Target, a serine/threonine-protein kinase/endoribonuclease IRE-1-like protein from Daphnia: MIKIDKGKILGEGAYGIVFEGTFGEQQVAVKRIQTAYIVSNEKEEAALKKLDHPNVIKLFHICSDEEFRYYALELCQSSLEKLFLKNDSPKKYRGPMPSQKEVLLQLAEGLEYIHINGLIHRDLKPENVLIWADSTGKTVLMKWADFGLSKPVNERGSHSISGVSRGTDNWYAPEILKIMVEQEENENKSSPRQRGTIKSDVFTEGLIFAYYLLNGVHPFGSRFERVPNIISDHPVHVSKIQGPIHGLIMEMLKHNPEERISSSEVVEKIRLMQF

Starting minibinder, 76 residues: SDKAIENKAFSVVSQLIAKDGPGRRRRLRRLRRLIRRLIRKARREGDAEKVYDDAEAQGRPLKYIVALLVITIMMQ

This is the structural model for those sequences.
Amino acid sequence: MIKIDKGKILGEGAYGIVFEGTFGEQQVAVKRIQTAYIVSNEKEEAALKKLDHPNVIKLFHICSDEEFRYYALELCQSSLEKLFLKNDSPKKYRGPMPSQKEVLLQLAEGLEYIHINGLIHRDLKPENVLIWADSTGKTVLMKWADFGLSKPVNERGSHSISGVSRGTDNWYAPEILKIMVEQEENENKSSPRQRGTIKSDVFTEGLIFAYYLLNGVHPFGSRFERVPNIISDHPVHVSKIQGPIHGLIMEMLKHNPEERISSSEVVEKIRLMQF
Amino acid sequence: SDKAIENKAFSVVSQLIAKDGPGRRRRLRRLRRLIRRLIRKARREGDAEKVYDDAEAQGRPLKYIVALLVITIMMQ
Repeated sequence: MIKIDKGKILGEGAYGIVFEGTFGEQQVAVKRIQTAYIVSNEKEEAALKKLDHPNVIKLFHICSDEEFRYYALELCQSSLEKLFLKNDSPKKYRGPMPSQKEVLLQLAEGLEYIHINGLIHRDLKPENVLIWADSTGKTVLMKWADFGLSKPVNERGSHSISGVSRGTDNWYAPEILKIMVEQEENENKSSPRQRGTIKSDVFTEGLIFAYYLLNGVHPFGSRFERVPNIISDHPVHVSKIQGPIHGLIMEMLKHNPEERISSSEVVEKIRLMQF
Repeated sequence: SDKAIENKAFSVVSQLIAKDGPGRRRRLRRLRRLIRRLIRKARREGDAEKVYDDAEAQGRPLKYIVALLVITIMMQ
């Protein structure tokens, strides 16, 4: 009972297209992914369907045909990445936003909820923080989306990504980068999604917090510097963040995951903090 | 110098290689050879962005990370 408006494309990803559509009477976003590229299993999809939190995208329904799998998802207005597009971009988000404290608290509560329910997001990035606003603009919610359901883009040669790549590694914790290298050398290669932990999600949330507070600037530096700076524990731009939130971000960005703050502790600290 | 670049890159990237276990010395020698190749490629190309793009297109995490690091150090 999912109906797609093929004339209304909301986004295009590596292996899928997101359309506007309906599920029954409900307006939804419909993510369509080729079945050959699906990496999630039915147990993971069932767990995602059970999630119900204001700061996590609702998954209403899943169906398939021979070529595609379709996900009926909560329809949102934009993403955190689009908030920081250049002012002349037609896709830039110009709508309302909550206070800085409320943005960070909503993200922290959403991630804590995901973790309490026994899940790891594994694909946190600004493009996956959706912005929902009601018709009045008085209620604005940040929502975690796009639990990695498909293979990373990995085509060799014919589709070098326009000569400019965002690098999927920009948002990885240092221990995940280490695992990726180790697994490459040992033939027991697994997808990046299988490598995540609660603590690696917290590191990436810290990157997103800093990115948001720095108005769209990655805390570890420019395109070429980020990954080397993550490896060498050199968060070049974090010193520019003012106030008590700076200390919390440093706790989230601890290089050693065993010393890193937990997702529940992040929520508690934000609740007590004066912005 | 190319040797200074190599040593700086090696210091950072060797952190990603397992500290213990058989074959560590062989993996470190392979890492140094990779760094030297990417320094030479960066010198020939004269375009750091192209060297990175080529390495990333191959989808090999270690090669991609080494390329980023070589380019970053050379641009200093």

The site on the target combines a hydrophobic patch (Phe224, Val227, Pro228, Ile231) with a helix bearing Leu177, Met180 and Val181. Around these lie charged residues, including Arg166, Asp169, Glu184, Glu185, Arg223 and Glu225. The binder meets this surface with four helices and the loop before helix 4.

All structures and binding effects here come from computational prediction, not from laboratory measurement. Each step changes binder residues in the template, the best design so far, and is judged against it.

## Step 1: Val12 and Leu16

The expectation is that Val12→Gln + Leu16→Gln greatly weakens binding. In the template, both helix 1 residues rest against the target's Ile231, and Leu16 also meets its Lys178. With the glutamines, the binder cannot be placed reliably. Burying polar amides against a hydrophobic surface is probably costly, although the two effects cannot be separated. The template stays.

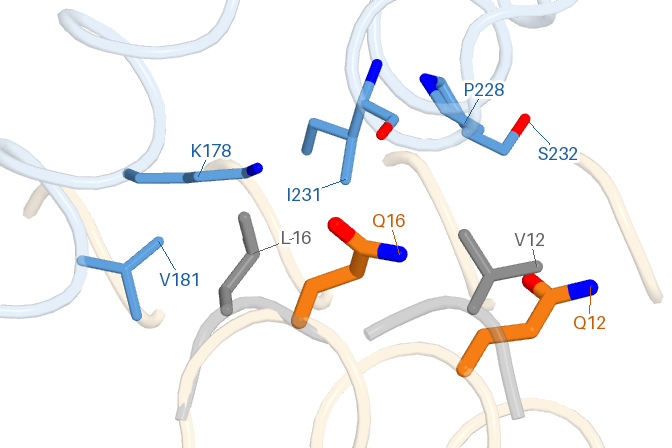
Val12→Gln + Leu16→Gln near target Lys178 and Ile231, with old side chains gray, new ones orange and target residues blue. In every panel, a dashed line is a polar contact in that particular model; only those that persist from model to model count as bonds in the text.

## Step 2: Val13 and Lys63

With Val13→Ala + Lys63→Leu, predicted binding goes up. Neither position holds a steady target contact before or after. Elsewhere, binder Val12, Ala48 and Pro61 gain contacts with target Ser232, Phe224 and Val181 respectively, while binder Glu49 loses its packing against target Arg223. The benefit may be indirect, arising from how helices 1 and 4 settle. Both changes enter the template.

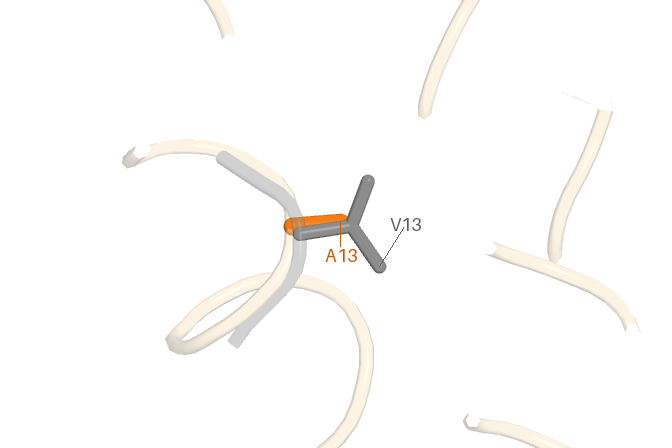
Val13→Ala, with no target residue near enough to draw.

## Step 3: Pro61 and Tyr64

Consider Pro61→Val + Tyr64→Phe. The prediction: much reduced binding. In the template, loop residue Pro61 nestles among target Ser162, Met180, Val181 and Glu184, and Tyr64 hydrogen-bonds to target Asp169. The variant has no dependable placement. Valine lacks proline's backbone constraint and phenylalanine lacks the hydroxyl, so either could be responsible. Neither is kept.

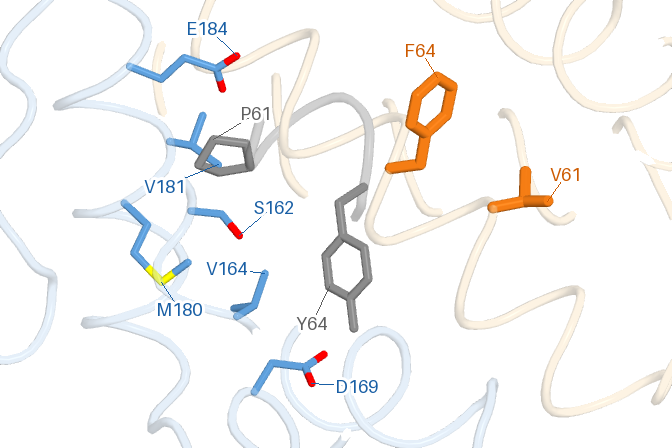
Pro61→Val + Tyr64→Phe laid onto the template's pose, near target Asp169, Met180 and Glu184.

## Step 4: Pro61

We expect Pro61→Phe to weaken binding severely. With Tyr64 intact, replacing the proline beside target Met180 and Val181 is enough to leave the binder's position uncertain. Hydrophobicity alone seems insufficient: the aromatic ring may be too large, or the loop may need proline's rigidity. Proline stays.

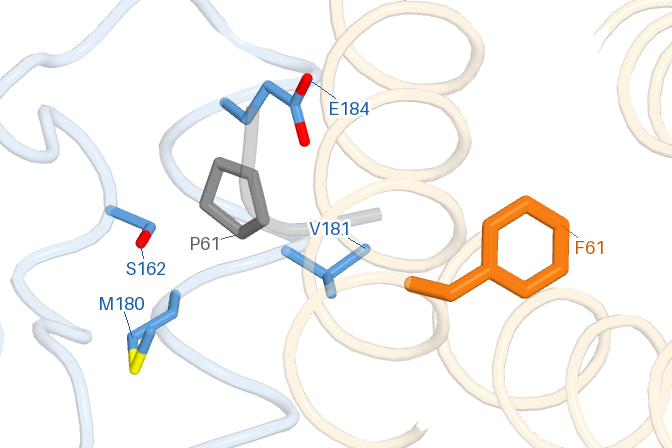
Pro61→Phe laid onto the template's pose, near target Ser162, Met180, Val181 and Glu184.

## Step 5: Arg60 and Tyr64

With Arg60→Leu + Tyr64→Glu, computed binding stays about level. Leu60 still touches target Glu184 but cannot form arginine's salt bridge. Glu64 gives up target Asp169 and hydrogen-bonds to the target's Ser160 and Ile161 backbone. Binder Asp53 and Glu56 lose their bridges to target Arg166, while Glu56 picks up target Ser160 and Ser165. Gains plausibly offset losses, and the template is unchanged.

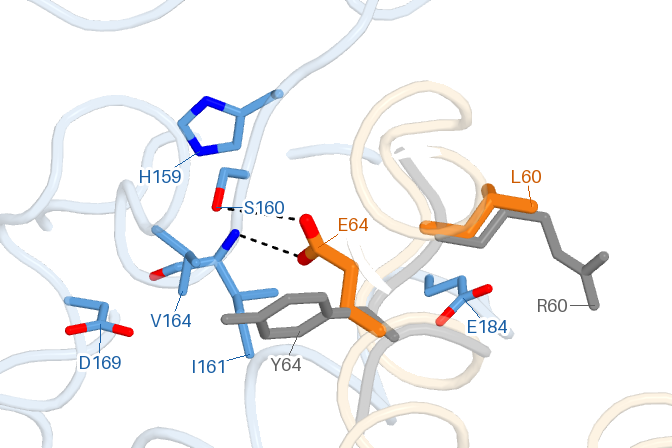
Arg60→Leu + Tyr64→Glu near target Ser160, Ile161, Asp169 and Glu184.

## Step 6: Leu62 and Thr72

Take Leu62→Phe + Thr72→Ser, both in helix 4. The prediction: reduced binding. Phe62 preserves leucine's contact with target Val181 and its backbone hydrogen bond to target Glu184. Thr72 hydrogen-bonds to the target's Phe224 backbone and lies against its Glu225, whereas serine only grazes them. This points toward position 72, but phenylalanine's bulk may also matter, since neighboring Pro61 loses touch with target Val181. Both changes are dropped.

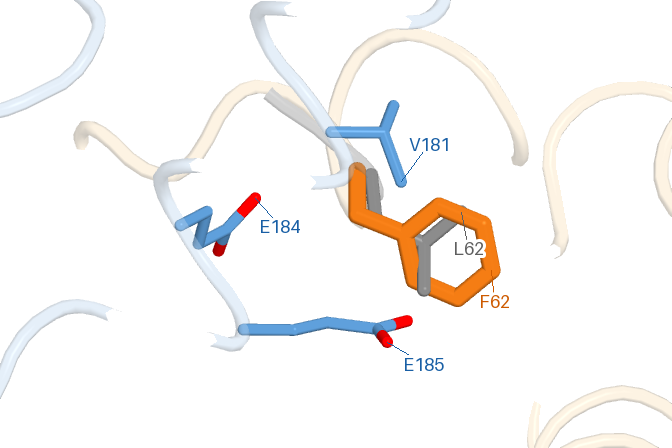
Leu62→Phe near target Val181, Glu184 and Glu185.

## Step 7: Pro61

The expectation is that Pro61→Ser weakens binding. Serine hydrogen-bonds to target Glu184 through both backbone and side chain, but proline's packing disappears, as do the binder's salt bridges to target Arg166. A small residue appears less disruptive here than phenylalanine, yet its polar bonds do not seem to replace proline's shape and stiffness. The template stands.

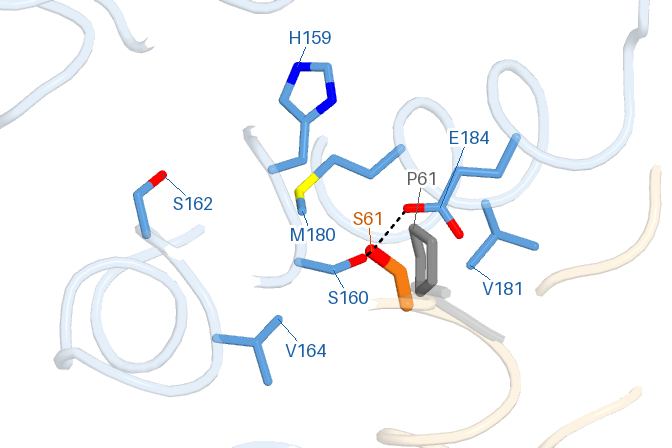
Pro61→Ser near target Ser162, Met180, Val181 and Glu184.

## Step 8: Glu56 and Gly59

With Glu56→Ser + Gly59→Leu, modelled binding goes down. Glu56, in helix 3, forms a salt bridge with target Arg166, and Gly59 brushes target Ile161; neither replacement holds a steady contact. The lost bridge may contribute, but step 5 loses it too without a net penalty. Alternatively, the loop may need a backbone conformation that glycine adopts more easily than leucine. Neither change is kept.

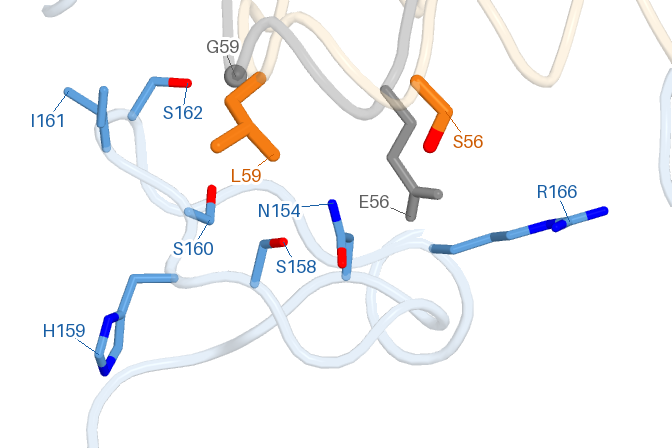
Glu56→Ser + Gly59→Leu near target Ile161 and Arg166.

## Step 9: Leu68

Now consider Leu68→Val. The prediction: reduced binding. Leucine extends from helix 4 to target Phe224, Val227 and Pro228, while the shorter valine misses Val227. Contacts gained elsewhere, including binder Ile65 with that same Val227, apparently do not compensate. Valine probably fills the patch less well, and it is also a poorer helix former. Leucine stays.

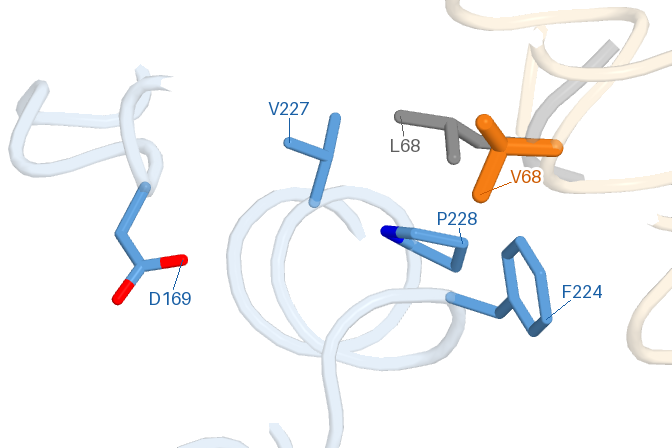
Leu68→Val near target Phe224, Val227 and Pro228.

## Step 10: Tyr64 and Ile65

We expect Tyr64→Arg + Ile65→Arg to weaken binding sharply. In the template, Tyr64 bonds to target Asp169, and Ile65 lightly touches target Val181, Val227 and Ile231. No trustworthy arrangement emerges with the arginines. Since position 64 accepts glutamate in step 5, a long, charged side chain in the hydrophobic surroundings of position 65 is the likelier cause, though it is not tested alone. The template stands.

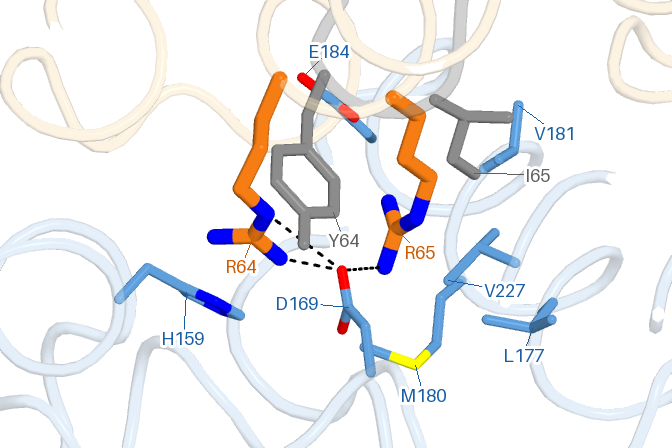
Tyr64→Arg + Ile65→Arg laid onto the template's pose, near target Asp169, Leu177, Val181 and Val227.

## Step 11: Gly21 and Gly23

With Gly21→Ala + Gly23→Asn, predicted binding rises. These positions, in the loop between helices 1 and 2, have no lasting target contact in either version. However, binder Arg27 gains a salt bridge to target Glu182, and binder Ile65 settles against target Leu177 and Val227. Replacing flexible glycines may steady the loop and help position the helices. Both changes are carried forward.

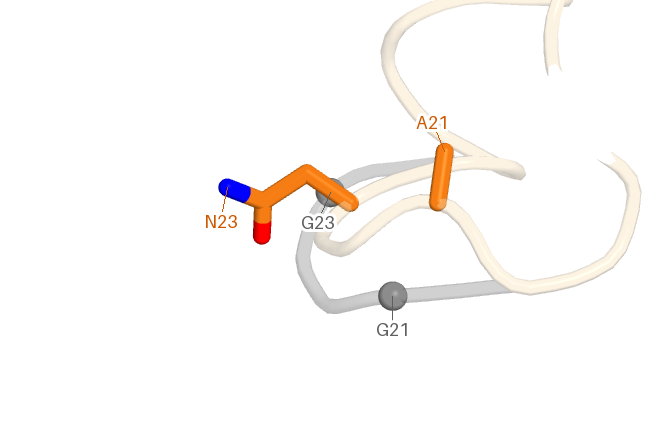
Gly21→Ala + Gly23→Asn, with no target residue near enough to draw.

## Step 12: Glu56

Take Glu56→Arg. The prediction: essentially no effect on binding. In the updated template, Glu56 no longer has a steady partner. Arginine forms salt bridges with target Glu155 and Asp169 and hydrogen-bonds to the target's Ser165 backbone, while binder Ile65 loses target Leu177. The new bonds may only repay the cost of immobilizing arginine and stripping away water. Glutamate stays.

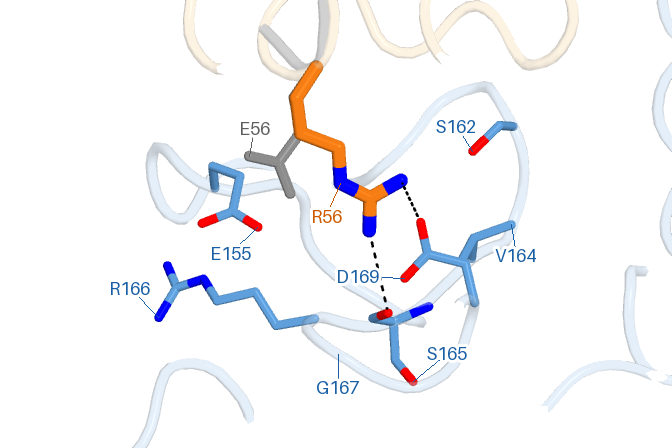
Glu56→Arg near target Glu155, Ser165 and Asp169.

## Step 13: Gln15 and Glu56

The expectation is that Gln15→Asp + Glu56→His leaves binding about the same. Gln15 skims target Lys178 and Ile231, and aspartate skims only the lysine. Histidine leans against target Arg166, a contact this template's glutamate lacks. Both positions seem tolerant in this setting, and neither change is adopted.

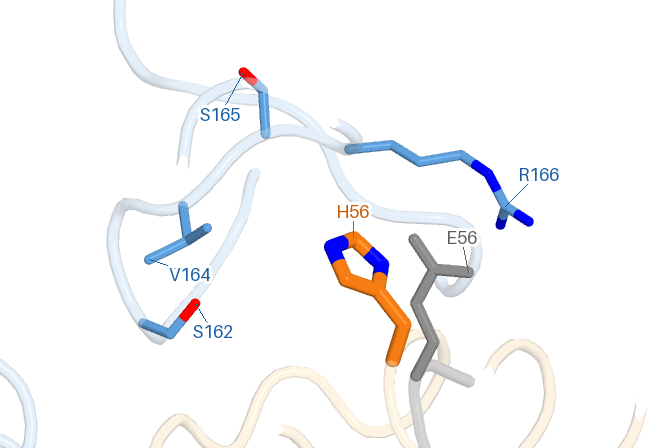
Glu56→His near target Ser165 and Arg166.

## Step 14: Ile73

With Ile73→Lys, computed binding goes up. Isoleucine at this helix 4 position has no steady partner, whereas lysine forms a salt bridge with target Glu225. The binder also shifts: its Val12, Gln15 and Leu16 gain target Pro228, Ile231 and Leu177 respectively, while its Val12, Ala48 and Pro61 lose target Ser232, Phe224 and Met180. Both charge pairing and the new seating may contribute. The change is kept.

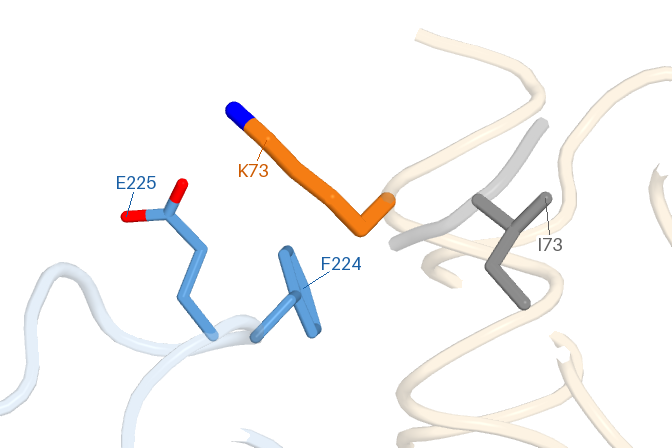
Ile73→Lys near target Phe224 and Glu225, with the old binder laid onto the new pose.

## The resulting design

The best design overall carries Val13→Ala + Gly21→Ala + Gly23→Asn + Lys63→Leu + Ile73→Lys. Its interface is modelled with confidence, and it is predicted to bind far better than the start.

Final sequence: SDKAIENKAFSVASQLIAKDAPNRRRRLRRLRRLIRRLIRKARREGDAEKVYDDAEAQGRPLLYIVALLVITKMMQ

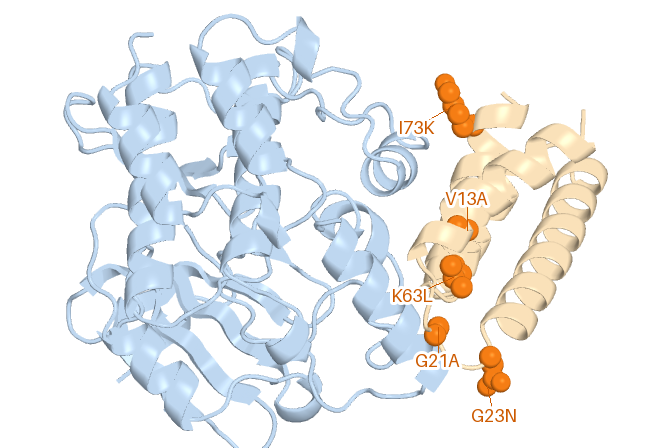
The whole final complex, with the target pale blue, the binder pale orange and side chains that differ from the start as orange spheres.

## What this target wants

The predictions favor a hydrophobic center. In the final pose, binder Val12 and Leu16 cover target Ile231, and binder Leu62 and Leu63 meet target Val181. Binder Tyr52, Leu69 and Thr72 gather around target Phe224, with Leu69 also reaching the target's Val227 and Pro228.

At the rim, they favor complementary charges: binder Lys73 for target Glu225, binder Arg27 and Arg30 for target Glu185, and binder Glu49 and Asp53 for target Arg223. Extra salt bridges from binder position 56 bring no clear gain.

Within the binder, they favor Ala21 with Asn23 over glycines, proline at 61 and leucine at 68, although the last two are tested only before the pose shifts and are not steady contacts afterward. They argue against making positions 12 and 16 both polar, placing arginines at 64 and 65 together, and pairing Phe62 with Ser72 or Ser56 with Leu59.